Interviewer: What are we starting from, and how does it sit? The target is a DUF222 domain-containing protein from an unclassified Mycobacterium.

Target sequence: MGITPDLNALLERLRDVAVTDDMSRDDAVAAMTCVMKLRNVIDHLAAMLTGALDRRGVAAAQGQTPRELLMALGCAPSVAERFIRVSGALPALPTLAAHAADGAISGEHVDAIVKGINHIQARAPGPVDEAARFAQVTDLLG

Starting minibinder: SREAEKKAALMELEAHLAILAAKLQRAKNQGESGLMSPEEAEEKIKQLKEKMREVIREIKRVAAQ

In silico complex, binder last:
């Protein structure tokens, strides 16, 4: 894992970014769009690293839960729980992982999708359940 | 197993549908807020709806196997 120097260099460049009072509306919108995409990519990287830490047994070697390890690394409890949940689900969901890696969806949306899929799969799917399952989506398609 | 493969395929399709739904809501918000022109938003919404309908059909096809 030789990624740390690249991450530190990115951090340095981001510290130099200034939000100024003379920034145009269009520039501010474009910058926020970029910031949201960066945030999404970083959240995905954190989920991937959470999986990597788990596969290497880092928390267990220290007598810790994965949640405790991530909190010691600076995560709030709910953020740690999200990274753990997402990291566990993504290997089975390659399409979701690809969209998250591209920064196309937020880490919060990824987590909501994972929770939603778990809820759907816990109900025994069938023809009647299909109609109920699509009710939210049907409204969107409206 | 065949049942496990079917479940995995359905999970993938459900995830894809949820991604498209999130993109659809974002496109609607962008058009309503003026961050995207009405013509751009309308076209993107149309494309996302069509893709969502395709994914729903595929979910139904796989579930019926």
């Amino acid at each position: 894992m030789g990624i740390t120097p690249d991450l530190n260099a990115l951090l340095e460049r981001l510290r130099d970014v200034a939000v100024t009072d003379d920034m145009s509306r269009d520039d501010a919108v474009a910058a926020m769009t970029c910031v949201m995409k960066l945030r999404n990519v970083i959240d995905h990287l954190a989920a991937m690293l959470t999986g990597a830490l788990d596969r290497r047994g880092v928390a267990a070697a220290q007598g810790q839960t994965p949640r405790e390890l991530l909190m010691a690394l600076g995560c709030a409890p709910s953020v740690a729980e999200r990274f753990i949940r997402v990291s566990g689900a993504l290997p089975a969901l390659p399409t979701l992982a690809a969209h998250a890696a591209d920064g196309a969806i937020s880490g919060e949306h990824v987590d909501a999708i994972v929770k939603g899929i778990n809820h759907i799969q816990a109900r025994a799917p069938g023809p009647v359940d299909e109609a109920a399952r699509f009710a939210q989506v049907t409204d969107l398609l409206g | 197993s065949r049942e496990a493969e079917k479940k995995a395929a359905l999970m993938e399709l459900e995830a894809h549908l949820a991604i498209l739904a999130a993109k659809l809501q974002r496109a609607k918000n962008q058009g309503e807020s003026g961050l995207m022109s009405p013509e751009e938003a309308e076209e993107k919404i149309k494309q996302l709806k069509e893709k969502m309908r395709e994914v729903i059909r595929e979910i139904k096809r796989v579930a019926a196997q």

Designer: Every structure and outcome here is computed, not measured. The binder's first helix lies along a largely hydrophobic surface, with hydrogen bonds to the target's Thr95 and His99. Its second helix covers the target's Phe134 and Leu141. The binder has 65 residues, so any higher number belongs to the target. Each mutant is compared with the parent, the best design so far.

Interviewer: What about proline in place of Glu12, which touches the target's Leu93 and Pro94 and hydrogen-bonds to Thr95?

Designer: The mutant is predicted to bind far more weakly, with no reliable pose. Proline probably both forfeits those hydrogen bonds and distorts the helix.

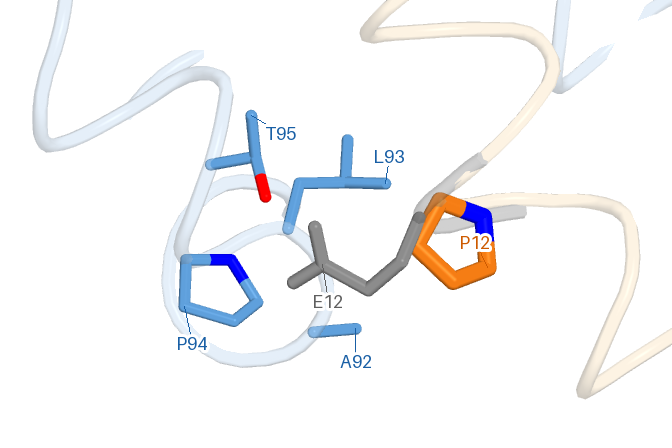
Proline (orange) in place of Glu12 (gray), beside target residues Leu93, Pro94 and Thr95 (blue). The close-ups each come from a single predicted structure, whose polar contacts are dashed; the discussion ignores those that don't recur across predictions.

Interviewer: And leucine in place of that same Glu12?

Designer: Expected affinity again drops sharply, and the placement is uncertain. Leucine suits helices, which points to the missing polar group as the problem.

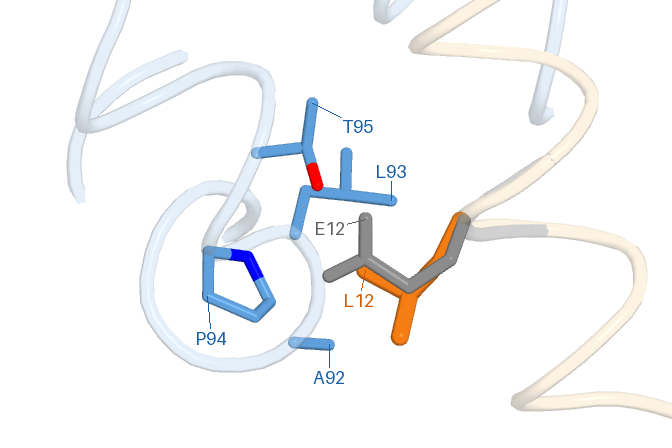
Leucine in place of Glu12, overlaid on the parent's pose near target Pro94 and Thr95.

Interviewer: Tryptophan in place of Met11, with phenylalanine in place of Ala15?

Designer: Met11 rests against Leu93, Ile117 and Gln121, while Ala15 grazes Leu93, Ile113 and Ile117. The pair is expected to reduce affinity greatly. No dependable pose emerges, but the rings may be too bulky.

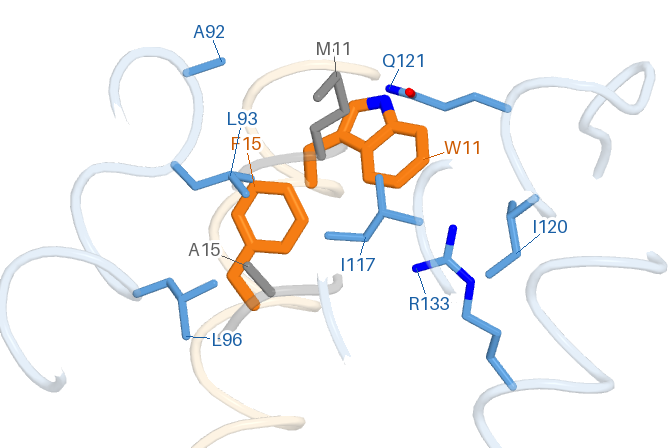
Tryptophan and phenylalanine in place of Met11 and Ala15, near target Leu93, Ile117 and Gln121.

Interviewer: Ala18 contacts the target's Ile113. What does tyrosine do in its place?

Designer: Predicted affinity hardly changes, so the parent stays. The ring additionally reaches Ile120 and Val137, without apparent benefit.

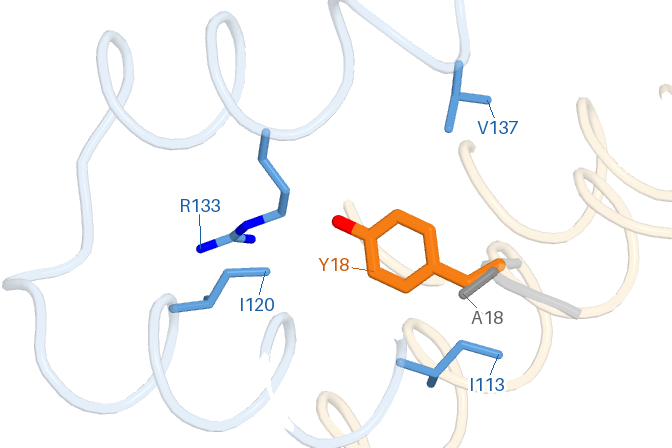
Tyrosine in place of Ala18, among target Ile113, Ile120 and Val137.

Interviewer: Suppose we put tryptophan in place of Glu14, isoleucine in place of Ala15 and leucine in place of Ala18?

Designer: Glu14 forms a salt bridge with Arg133, and both alanines face Ile113. This mutant is predicted to bind much more weakly, with no trustworthy pose. Crowding or the lost charge pair could be responsible.

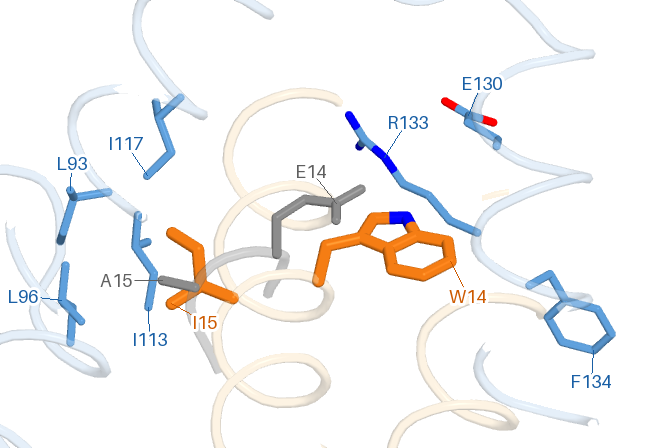
Tryptophan and isoleucine in place of Glu14 and Ala15, near target Ile113, Ile117 and Arg133.

Interviewer: How about serine in place of Glu12 and histidine in place of Lys23?

Designer: The originals hydrogen-bond to Thr95 and His99, respectively. These replacements are expected to reduce affinity, and the pose is unresolved. Serine may be too short, though histidine could contribute.

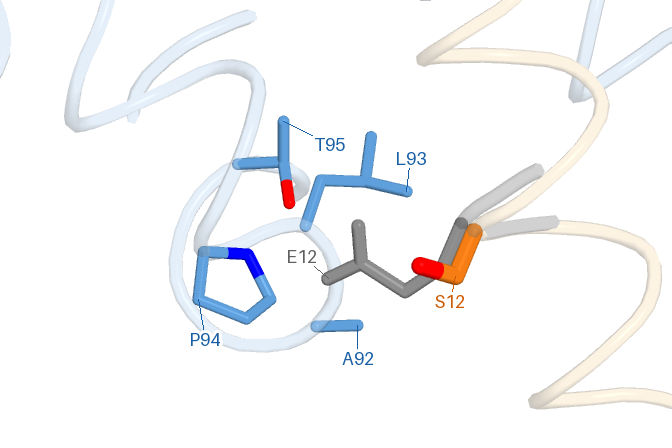
Serine in place of Glu12, beside target Pro94 and Thr95.

Interviewer: And tyrosine in place of Lys23, the partner of His99?

Designer: That is predicted to bind far more tightly, and becomes the parent. Tyrosine keeps the hydrogen bond while lying against His99 and Ala104, and Glu12 also settles against Thr95. The ring probably supplies a broad, rigid surface that flexible lysine lacks.

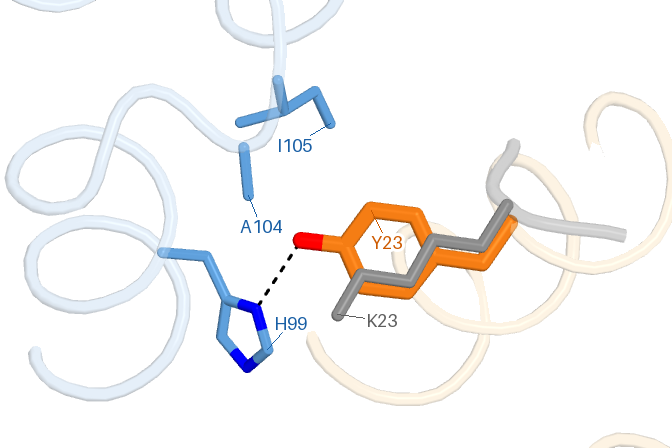
Tyrosine in place of Lys23, with target His99, Ala104 and Ile105.

Interviewer: What of methionine in place of Glu14, isoleucine in place of Ala18 and glutamate in place of Ala21?

Designer: Glu14 pairs with Arg133, Ala18 meets Ile113, and Ala21 skims Leu140. Modelled binding weakens. The binder shifts, bringing methionine and isoleucine onto Phe134, while Leu17 leaves Val137 and both Leu24 and Lys28 lose their hold on Leu140. Those losses, and the salt bridge's, may outweigh the gains.

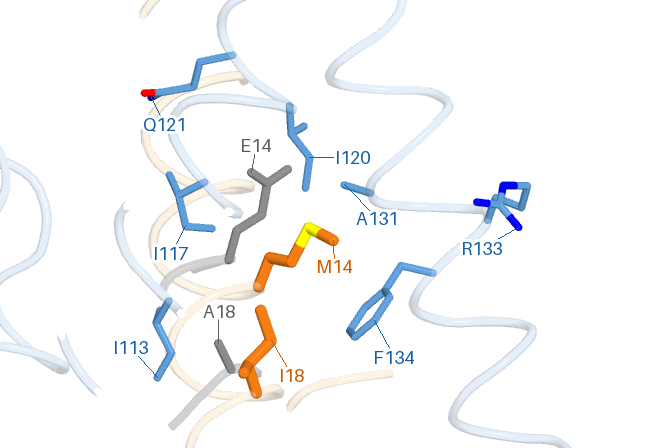
Methionine and isoleucine in place of Glu14 and Ala18, near target Ile113, Ile120 and Phe134.

Interviewer: Phenylalanine in place of Glu14, with lysine in place of Arg26?

Designer: Glu14 has its salt bridge, and Arg26 hydrogen-bonds to the Ala104 backbone. Expected affinity is about the same, so neither is kept. Phenylalanine meets Ile120 and Phe134, while lysine finds no lasting partner. Hydrophobic contact may offset the lost polar bonds.

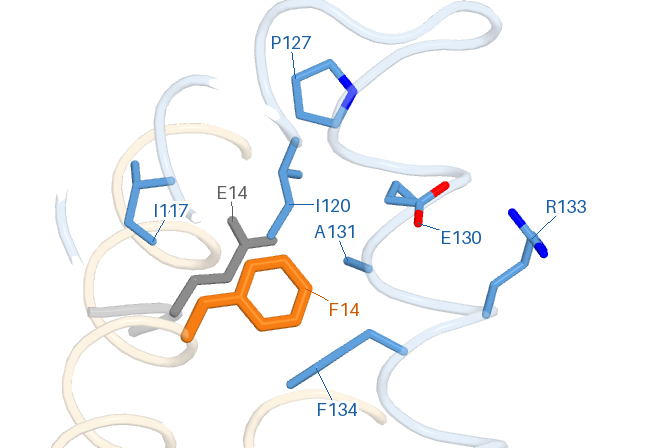
Phenylalanine in place of Glu14, near target Ile120, Arg133 and Phe134.

Interviewer: What happens with serine in place of Ala15 and glutamate in place of Tyr23?

Designer: Ala15 lightly touches its hydrophobic neighbours, and Tyr23 engages His99 and Ala104. Predicted affinity falls steeply. Serine sits much as alanine does, but glutamate only brushes His99, making the missing tyrosine the likelier cause.

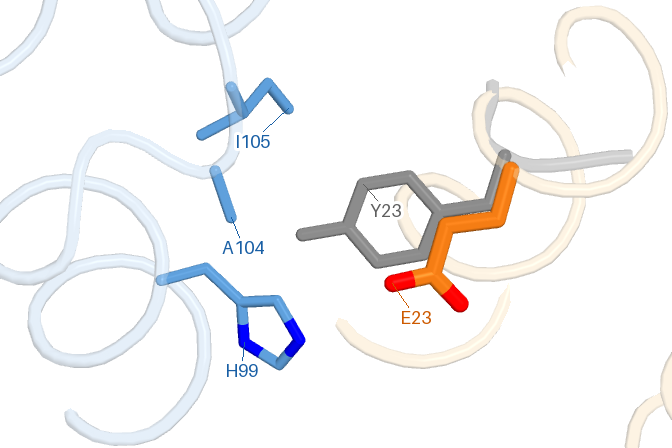
Glutamate in place of Tyr23, with target His99, Ala104 and Ile105.

Interviewer: And tryptophan alone in place of Ala15, next to Leu93, Ile113 and Ile117?

Designer: It is predicted to bind far more weakly, without a settled pose. Every mutant with a bulky residue here fares similarly, suggesting there is little room.

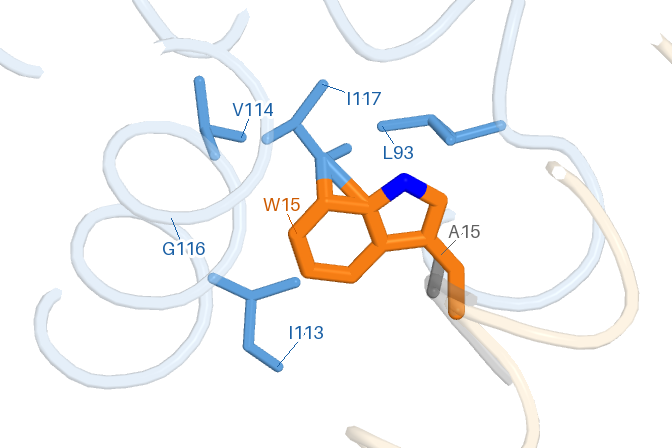
Tryptophan in place of Ala15, near target Leu93, Ile113 and Ile117.

Interviewer: Lysine in place of Glu12, plus glutamine in place of Lys28?

Designer: Glu12 hydrogen-bonds to Thr95, and Lys28 to the Leu140 backbone. The combination is expected to reduce affinity. Both newcomers make only glancing contact, so either lost anchor could explain it.

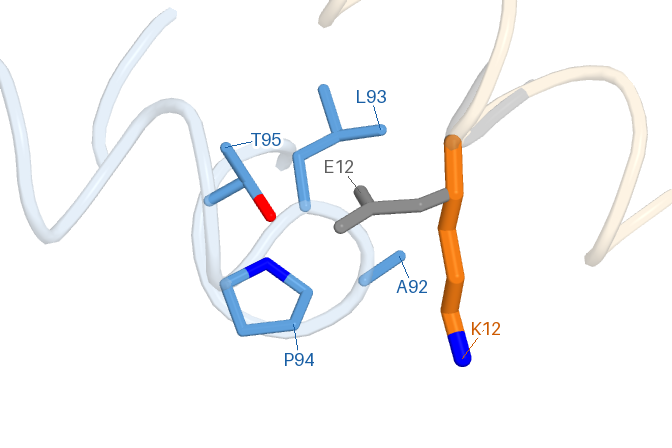
Lysine in place of Glu12, beside target Ala92, Leu93, Pro94 and Thr95.

Interviewer: What about alanine in place of Met11 and glycine in place of Ala18?

Designer: Met11 lies on Leu93, Ile117 and Gln121, and Ala18 on Ile113. This mutant is predicted to bind more tightly, and both replacements carry forward. The new residues scarcely reach those neighbours, and some packing on Thr95 disappears, so the contacts don't explain the gain.

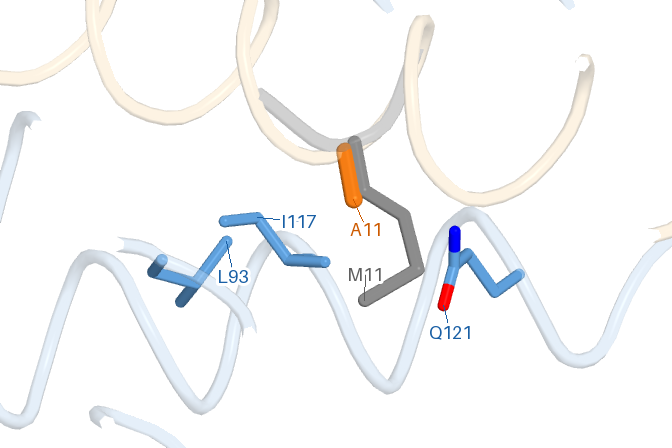
Alanine in place of Met11, near target Leu93, Ile117 and Gln121.

Interviewer: Consider arginine in place of Lys7, valine in place of Ala22 and glutamate in place of Lys46.

Designer: Lys7 contacts Gln121, Ala22 contacts His109, and Lys46 has no consistent target partner. Together the replacements are expected to enhance affinity, giving a new parent. Arginine adds a hydrogen bond to the Gln121 backbone, valine stays on His109, and Tyr23 now reaches Ile105. Glutamate remains unengaged. The added bond and packing may both help, but no single replacement can be credited.

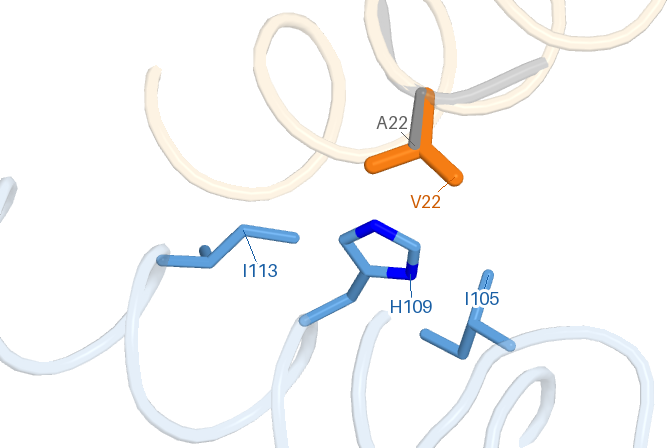
Valine in place of Ala22, with target Ile105, His109 and Ile113.

Interviewer: Glutamine in place of Val22, and serine in place of Lys28?

Designer: Val22 sits against His109, and Lys28 bonds to Leu140. Binding is predicted to be much weaker. Glutamine touches Ile105 and hydrogen-bonds to His109, but Tyr23 loses Ile105 and serine loses Leu140. The new bond apparently cannot compensate.

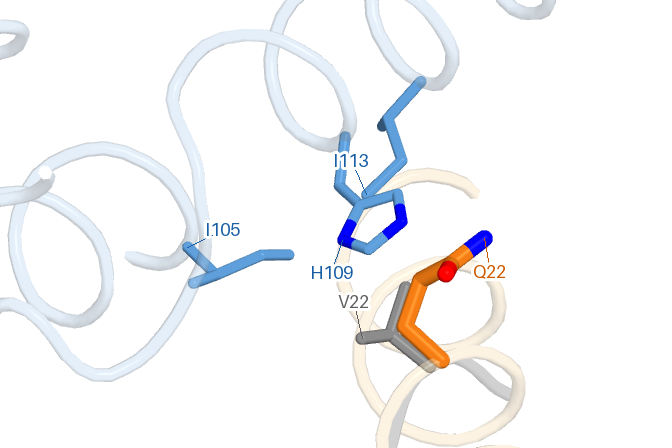
Glutamine in place of Val22, with target Ile105, His109 and Ile113.

Interviewer: How about aspartate in place of Glu12, with lysine in place of Arg26?

Designer: The originals hydrogen-bond to Thr95 and Ala104, respectively. Computed affinity is essentially unchanged, and the parent stands. Aspartate bonds to Thr95's side chain and backbone, suggesting that either carboxylate serves. Lysine again lets go of Ala104, so that bond seems dispensable.

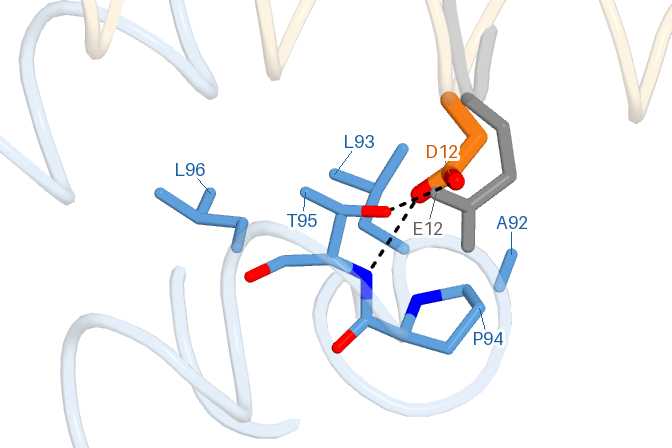
Aspartate in place of Glu12, beside target Pro94 and Thr95.

Interviewer: And histidine in place of Ala11, with isoleucine in place of Leu17?

Designer: Ala11 grazes Leu93, Ile117 and Gln121, while Leu17 nestles against Phe134 and Val137. The mutant is predicted to bind more weakly. Histidine hydrogen-bonds to Gln121, but Arg7 loses contacts there, and isoleucine merely skims Val137. Competition for Gln121 or poorer packing could be the cause.

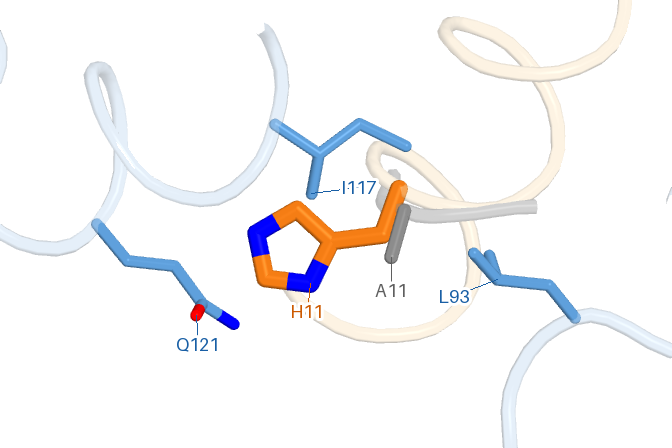
Histidine in place of Ala11, near target Leu93, Ile117 and Gln121.

Interviewer: What about valine in place of Arg7, tyrosine in place of Leu17 and tryptophan in place of Lys28?

Designer: Arg7 holds Gln121, Leu17 meets Phe134 and Val137, and Lys28 bonds to Leu140. These replacements are expected to reduce affinity. Tyrosine keeps leucine's partners and adds Arg133, but valine hardly reaches Gln121 and tryptophan makes no stable contact. Leu24 and Lys49 also release Leu140 and Leu141, so the interface probably loosens at both ends.

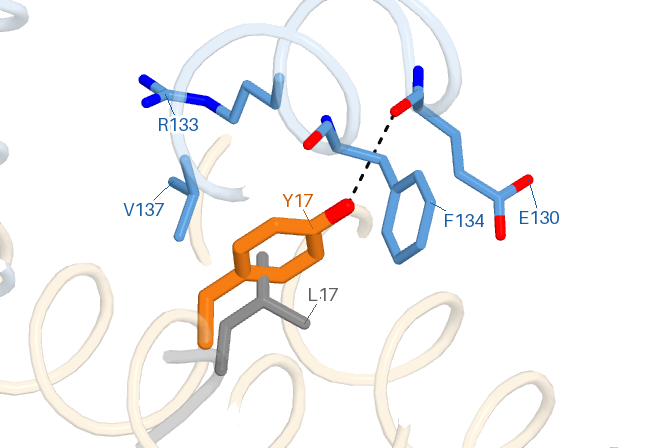
Tyrosine in place of Leu17, near target Arg133, Phe134 and Val137.

Interviewer: Which design comes out best?

Designer: The one carrying Arg7, Ala11, Gly18, Val22, Tyr23 and Glu46. It is predicted to bind far more tightly than the start, with a confidently modelled interface.

Its sequence: SREAEKRAALAELEAHLGILAVYLQRAKNQGESGLMSPEEAEEKIEQLKEKMREVIREIKRVAAQ

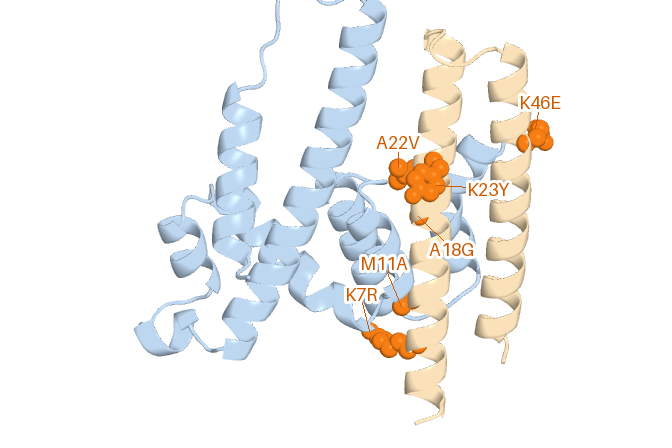
The final complex, with the target pale blue, the binder pale orange and side chains that differ from the start as orange spheres.

Interviewer: So what does this target want from a binder?

Designer: The predictions favor tyrosine at binder position 23, both covering and hydrogen-bonding to the target's His99, and an acidic residue at 12 for Thr95. They favor alanine at 15 and, as a pair, small residues at 11 and 18, although 18 tolerates tyrosine. Arg7 and Val22, facing Gln121 and His109, are supported only as a group with Glu46.

The favored design also keeps Leu17, Leu24, Met52, Ile56 and Ile59 against the target's hydrophobic stretch of Phe134, Val137, Leu140 and Leu141, with Lys28 and Lys49 bonding to the backbone there. Positions 14 and 26 look more flexible, accepting phenylalanine and lysine together. The predictions argue against bulk at 15, losing the acid at 12 or the ring at 23, and combinations that replace Lys28.